The target was a putative transposase from Alcanivoracaceae, or possibly one domain of it.

Target sequence: MRYTPSLRRGNTPGMQPPPRGDALQSESALLERLLVRRFGPLPEALALRLKLAESMQLETWAQRMLQAECLEQVFADA

Starting minibinder sequence: SEAERERERRRLVRELWSIADIMKGLLEAFDKYLDRWERAVAEYKNGGPNPAATLARVKRLRAELTVIIATLIKYKRRYARAERQLEALN

Modelled complex:
Amino acid sequence: MRYTPSLRRGNTPGMQPPPRGDALQSESALLERLLVRRFGPLPEALALRLKLAESMQLETWAQRMLQAECLEQVFADA
Amino acid sequence: SEAERERERRRLVRELWSIADIMKGLLEAFDKYLDRWERAVAEYKNGGPNPAATLARVKRLRAELTVIIATLIKYKRRYARAERQLEALN
């Protein structure tokens, strides 16, 4: 499957950048949105781990999120 | 020059809007395909009438979701890069 997104022009160029939605604020906010969609609200401890994680850790967790059966397996150390 | 910086600022703002639109569509696709994938997994676990076909569908949907996730991360990184470039022009 190839997602070829439609490009859209219609905003006032050059004036203001887009308002930040949750998923656009950071890579961790993006991953949190995806995890919440699949597993429901995250415990506070895991939400904090997401905010503090570096990009490589976030990629590892993103790769696991479809393979894991539960939230604990996404964040497992091994 | 001032004129060159303003042209580049406008280009970057347009790029940010373009990426935001793309990511919005990908997030909508993620929601849709995740729902389909979850239903297919449940059907397979419940032993529906055609398990080979259901498993094939589970595998296809997982592959599509994997691409959507990777593409979202790619665009988020492009967005962050364009943001930094825009800040550097201020």

All structures and effects on binding are a prediction model's estimates, presumably reasonable but never measured.

With Val13→Phe/Leu72→Ile/Arg77→Leu introduced, the binder's predicted affinity fell sharply, and the starting sequence remained the working design. The mutant could not be placed reliably on the target. Binder Val13 had only grazed target Gly14, Gln16 and Pro17, whereas binder Leu72 had rested on target Leu30 and Leu34. Binder Arg77 had formed salt bridges with target Glu27 and Glu59 and a hydrogen bond with Ser55. Leucine can make neither kind of bond, a plausible cost, although no mutation was isolated.

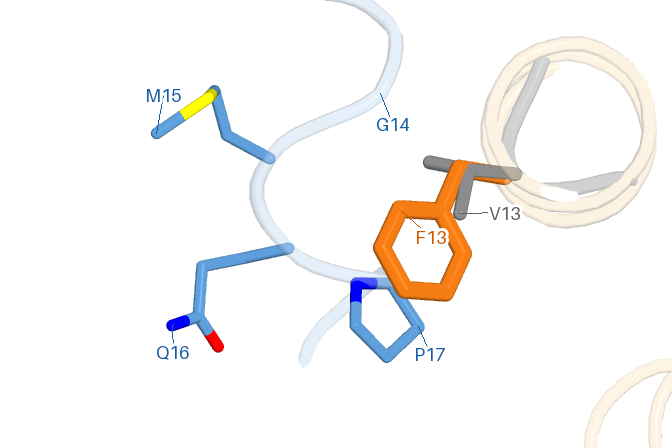
Val13→Phe overlaid on the earlier pose near target Gly14 to Pro17, with the old side chain gray, the new one orange and target residues blue. These views use one predicted model apiece and draw its polar contacts as dashes; the text goes by what most predictions agree on, which may be fewer bonds.

According to the model, Asp31→Val/Tyr33→Phe/Leu72→His likely diminished binding greatly. No dependable complex emerged. Binder Tyr33 had merely brushed target Met1, so the other mutations seemed likelier causes: valine removed the charge that paired binder Asp31 with target Arg37, and histidine put a polar ring where leucine had met target Leu30 and Leu34.

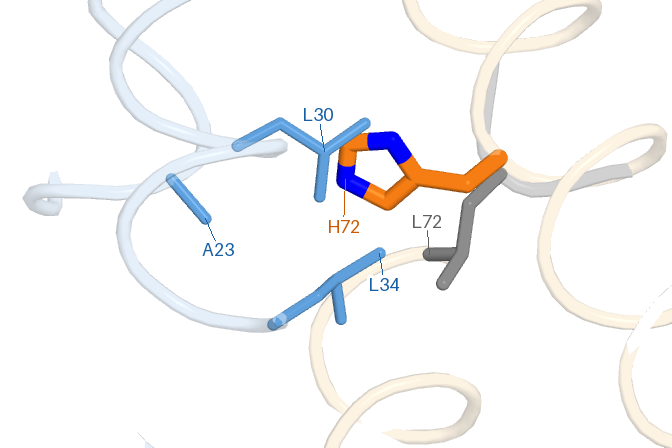
Leu72→His overlaid on the earlier pose, with target Ala23, Leu30 and Leu34.

Following Asp31→Asn alone, the binder was predicted to bind more weakly. In its first helix, Asp31 had made a salt bridge and a backbone hydrogen bond with target Arg37, which asparagine scarcely reached. Binder Tyr79 also lost contact with target Leu24. Because asparagine is close to aspartate in size but neutral, the result suggested that the charge mattered.

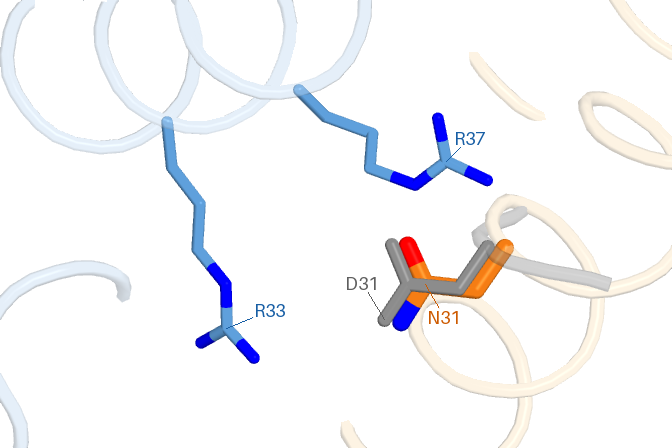
Asp31→Asn beside target Arg33 and Arg37.

The Leu16→Met/Ala29→Leu/Glu64→Gln form of the binder was expected to grip the target about as tightly as the working design, and was not adopted. Methionine kept leucine's contact with target Pro18 and added Pro17. Binder position 29 still had no stable partner, and position 64 lost a faint contact with target Met1. Elsewhere, binder Val13 settled against target Pro17, while binder Lys76 left target Glu27.

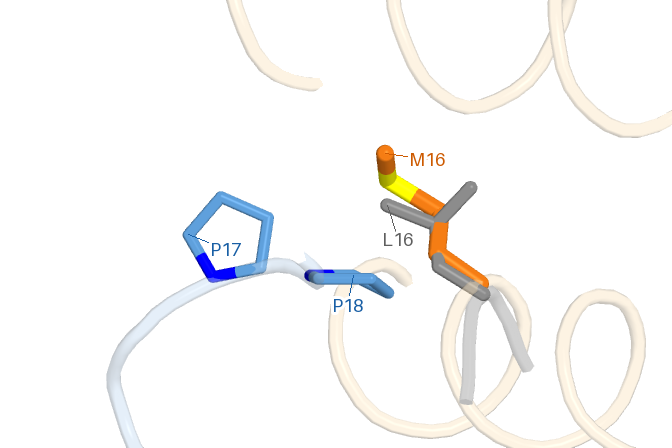
Leu16→Met beside target Pro17 and Pro18.

Put simply, Arg14→His left the modelled binder sticking to the target much as before. Neither side chain at this first-helix position engaged the target consistently, which probably explained the tolerance. The working design kept its arginine.

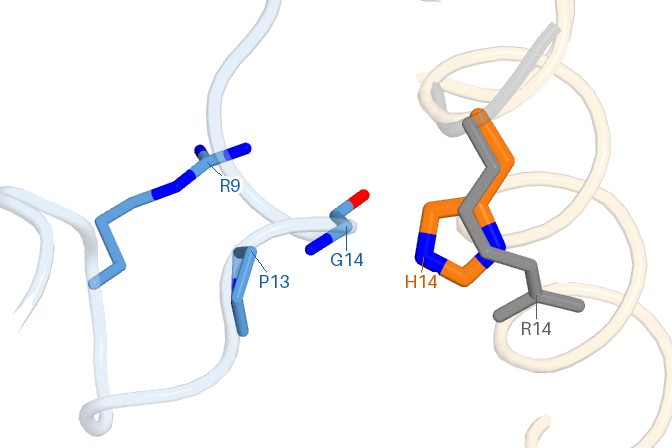
Arg14→His with target Arg9, Pro13 and Gly14.

What Leu27→Phe/Asp31→Gln/Thr66→Ser did was reduce predicted binding substantially. Phenylalanine extended leucine's contact with target Arg33 to Leu34, and serine, like threonine, only skimmed target Leu66. Glutamine lay against target Arg37 without the former salt bridge. Binder Asp35 took up a bridge to that arginine and binder Val13 met target Pro17, but binder Leu72, Arg77 and Tyr79 lost interactions with target Leu34, Glu27 and Leu24, respectively. The new contacts apparently could not offset the losses at position 31 and along the second helix.

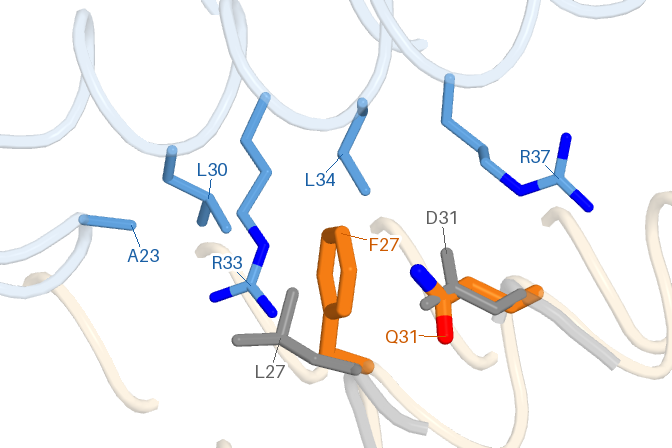
Leu27→Phe/Asp31→Gln with target Leu30, Arg33, Leu34 and Arg37.

With Ala29→Thr introduced, the computed affinity rose, and this mutant became the working design. Neither alanine nor threonine at this first-helix site made a lasting target contact. Elsewhere, binder Phe30 lost its contact with target Met65, as did binder Lys76 with target Glu27. The contacts therefore did not explain the gain.

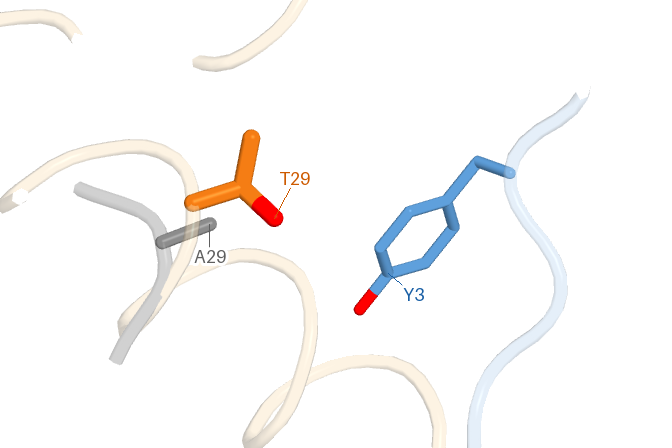
Ala29→Thr with target Tyr3.

By the model's account, Asp31→Asn, now made alongside Thr29, likely diminished binding severely. In this working design, binder Asp31 formed salt bridges with both target Arg33 and Arg37, whereas asparagine retained only a glancing contact with Arg37. Binder Met23 also parted from target Leu30, although binder Lys76 reached target Gln25. Seen in two backgrounds, the penalty supported the inference that this basic patch favors a negative partner.

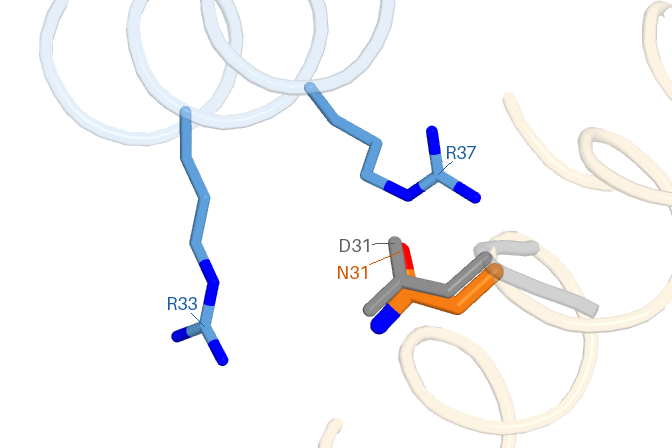
Asp31→Asn in the Thr29 background, with target Arg33 and Arg37.

Following Asp21→Arg/Gly25→Asp/Leu26→Ala, the binder bound more weakly in the prediction. None of these first-helix positions had a persistent target contact in the working design, and afterwards only the arginine brushed target Asn11. Binder Asp31 gained a backbone hydrogen bond with target Arg37, while binder Arg62 lost contact with target Gln67. These small shifts offered no clear explanation.

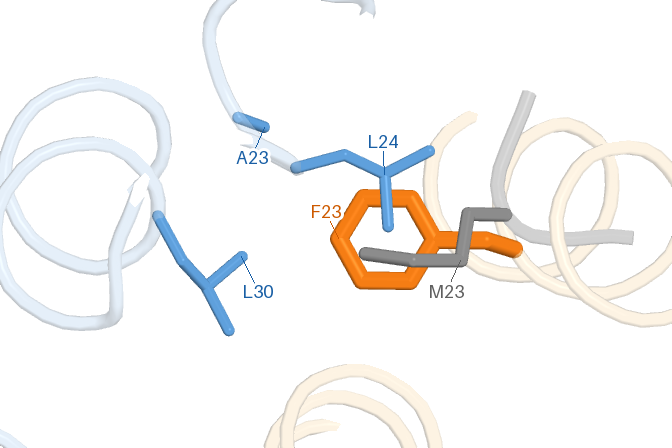
Met23→Phe beside target Ala23, Leu24 and Leu30.

The Met23→Phe form of the binder, which had been tried on the same working design just before that triple mutant, was predicted to grip the target about equally tightly. Methionine had rested on target Leu24 and Leu30, and phenylalanine kept both while adding Ala23. This nonpolar patch seemed to accept either hydrophobic side chain. Neither Met23→Phe nor Asp21→Arg/Gly25→Asp/Leu26→Ala was retained.

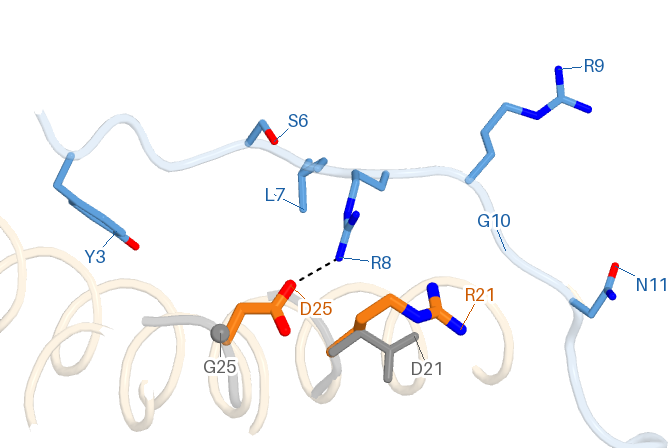
Asp21→Arg/Gly25→Asp with target Tyr3 and Ser6 to Asn11.

In short, Leu26→Asn/Leu27→Val/Asp31→Thr made the binder stick far less tightly in the model, which found no trustworthy arrangement for the complex. Binder Leu26 had lacked a regular partner, Leu27 had leaned on target Arg33, and binder Asp31 had bridged target Arg33 and Arg37. Removing that charge was again a likely cause. Valine, threonine and asparagine also suit helices less well than leucine, so the first helix may have been destabilized.

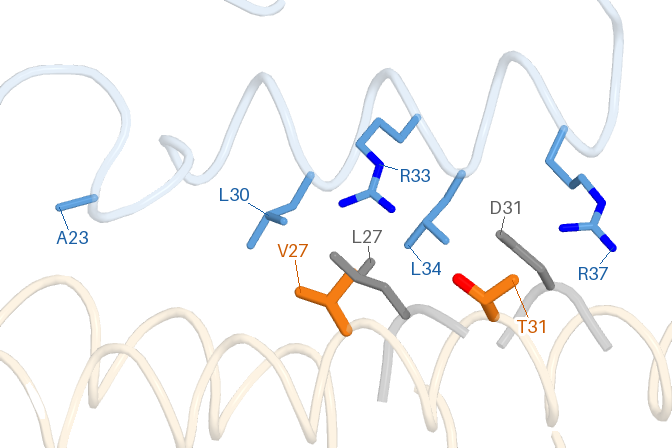
Leu27→Val/Asp31→Thr overlaid on the earlier pose, with target Leu30, Arg33, Leu34 and Arg37.

The effect of Ile22→Phe/Gly25→Leu/Glu38→Ala was a large reduction in expected binding. Where isoleucine had just reached target Tyr3, phenylalanine lay across Tyr3, Thr4 and Pro5. Binder position 25 remained unengaged, and position 38 lost a marginal contact with target Arg38. Binder Asp21 gained a salt bridge with target Arg8, and binder Glu64 and Val67 engaged target Tyr3. However, binder Met23, Leu27 and Tyr79 separated from target Leu30, Arg33 and Leu24, respectively. Contacts near the target's N-terminus may have been a poor exchange for those on its helices.

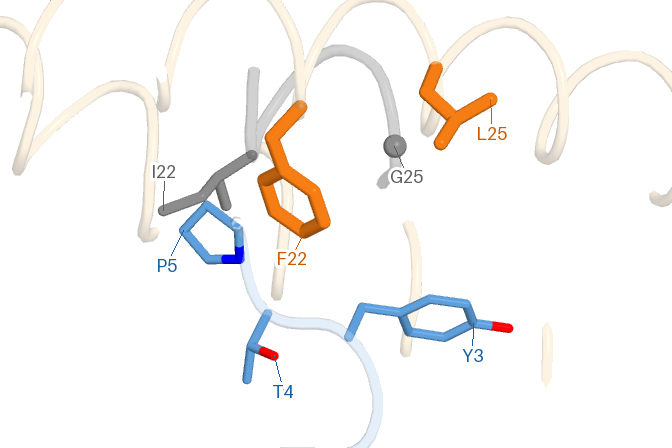
Ile22→Phe/Gly25→Leu with target Tyr3, Thr4 and Pro5.

With Arg10→Glu/Val13→Ile/Lys76→Arg introduced, the predicted affinity rose, and all three mutations joined Thr29 in the working design. Binder position 10 still touched target Met15, and position 13 still met target Met15 and Gln16. In the binder's second helix, Lys76 had contacted target Leu24 and Ser26 and hydrogen-bonded to the Leu24 backbone. Arginine additionally reached target Glu27 and Leu30, and bonded instead to the backbones of Gln25 and Ser26. Binder Trp17 and Leu86 lost contact with target Pro13 and Pro17, respectively. Arginine's broad guanidinium group can donate several hydrogen bonds and may have suited this site, but its contribution was not separated from the others.

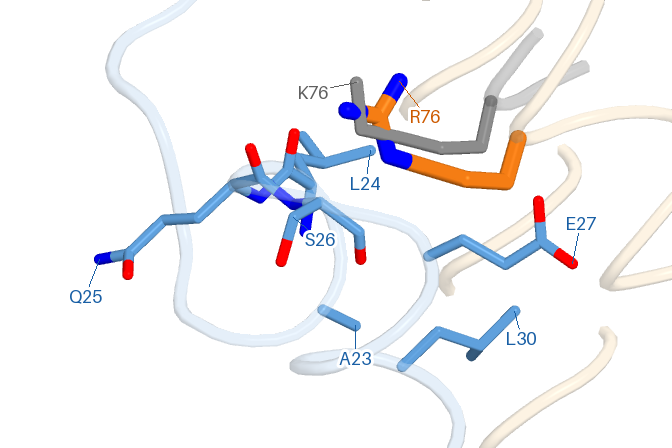
Lys76→Arg with target Ala23 to Glu27 and Leu30.

From what the model indicated, Trp37→Phe likely had little effect on binding, and tryptophan was kept. The larger ring had rested against target Arg38 and Leu66, both of which phenylalanine only grazed. Meanwhile, binder Trp17 regained target Pro13, and binder Arg62 hydrogen-bonded to the backbone of target Leu66. Either these gains compensated or close contact at position 37 was dispensable.

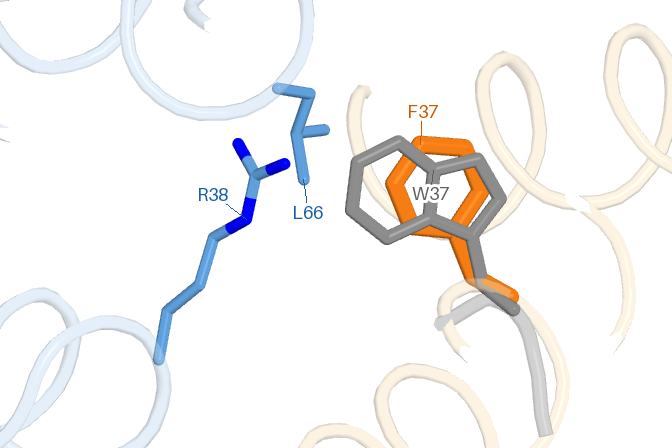
Trp37→Phe beside target Arg38 and Leu66.

Following Glu10→Ala/Asp31→Lys/Leu34→His, the binder was computed to bind much more weakly. Alanine hardly reached target Met15, which glutamate had contacted, and histidine kept leucine's contact with target Arg38 but not Arg37. Lysine still lay against target Arg37, but the salt bridges with Arg33 and Arg37 were gone. A positive charge beside these arginines was probably unfavorable, though the accompanying mutations could have contributed.

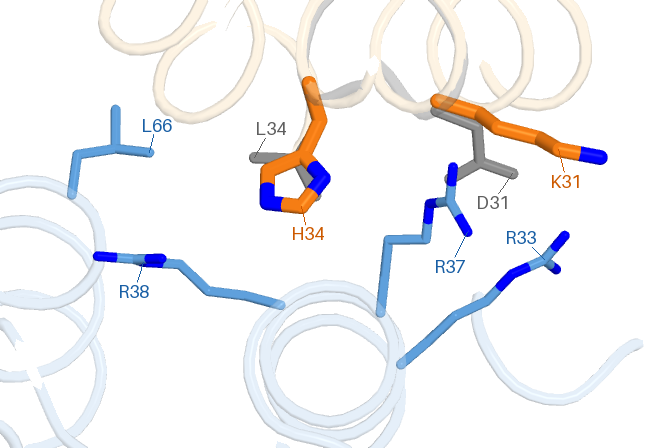
Asp31→Lys/Leu34→His with target Arg33, Arg37, Arg38 and Leu66.

The Leu16→Glu form of the binder gripped the target about as tightly in the model, and the working design was unchanged. Glutamate lay against target Pro18 as leucine had, perhaps through its methylene groups. Together with the earlier methionine mutant, this suggested a position tolerant of quite different side chains.

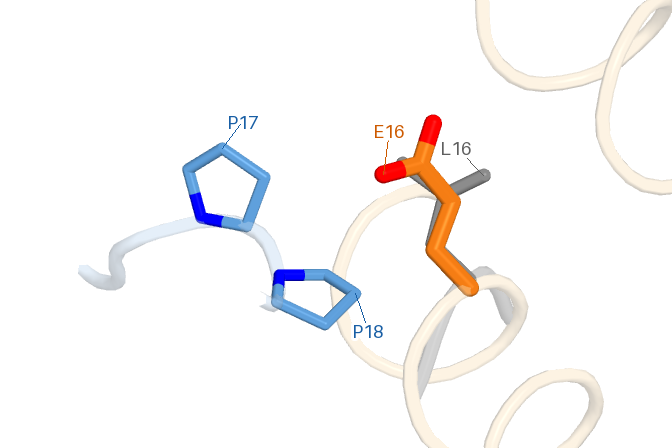
Leu16→Glu beside target Pro17 and Pro18.

Put plainly, Glu6→Gln/Glu10→Phe/Leu72→Phe was predicted to make the binder stick far less tightly. Binder position 6 traded a slight contact with target Pro13 for one with Met15, and binder position 10 stayed on target Met15. Binder Phe72 met target Ser26, Glu27 and Leu30, rather than Leu30 and Leu34, and the binder shifted on the target. Binder Leu27 and Phe30 moved onto target Leu30, leaving Arg33 and Arg37, respectively. Binder Met23 lost target Leu30, while binder Glu38 reached target Arg37. The ring at position 72 may have been too bulky for the original fit, although it was not tested alone.

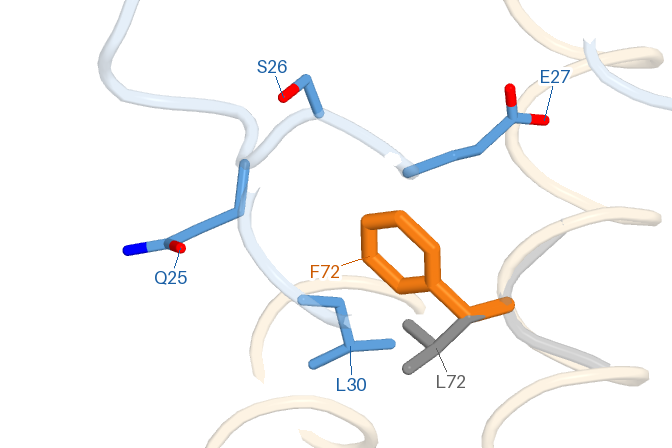
Leu72→Phe with the old binder overlaid on the new pose, beside target Gln25, Ser26, Glu27 and Leu30.

The best design overall carried Arg10→Glu/Val13→Ile/Ala29→Thr/Lys76→Arg. It was predicted to bind far better than the starting sequence, and its interface was modelled with confidence.

Final sequence: SEAERERERERLIRELWSIADIMKGLLETFDKYLDRWERAVAEYKNGGPNPAATLARVKRLRAELTVIIATLIKYRRRYARAERQLEALN

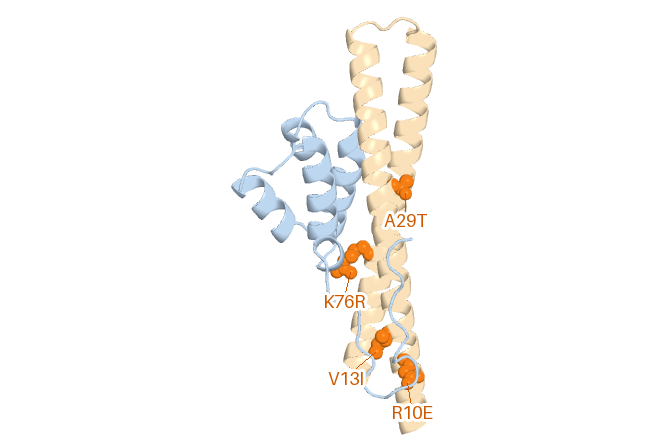
The final complex, with the target pale blue, the binder pale orange and side chains that differ from the start as orange spheres.

The predictions most clearly favored a negative charge at binder position 31, where aspartate faced target Arg33 and Arg37. Every mutant that replaced it fared worse, including asparagine alone. They also favored designs retaining Leu72 against target Leu30 and Leu34, and Arg77 against target Glu27 and Glu59, although that evidence came only from combined mutations. Arg76, bonded to the target backbone, was favored together with Glu10 and Ile13, and Thr29 helped for no evident reason.

Around these positions, binder Met23, Phe30, Leu65 and Ile69 covered a hydrophobic surface formed by target Leu24, Leu30, Leu34, Met65 and Leu66, while binder Leu27 and Leu34 lay along the target's arginines. Binder Trp17 rested on target Pro17 to Pro19, and binder Glu83 paired with target Arg20, though neither was mutated. Binder positions 14, 16, 23 and 37 tolerated the substitutions tried without improving. The predictions argued against a neutral or positive residue at position 31 and, more tentatively, against β-branched or aromatic residues at 72, removing the charge at 77, and gaining contacts near the target's N-terminus at the expense of its helices.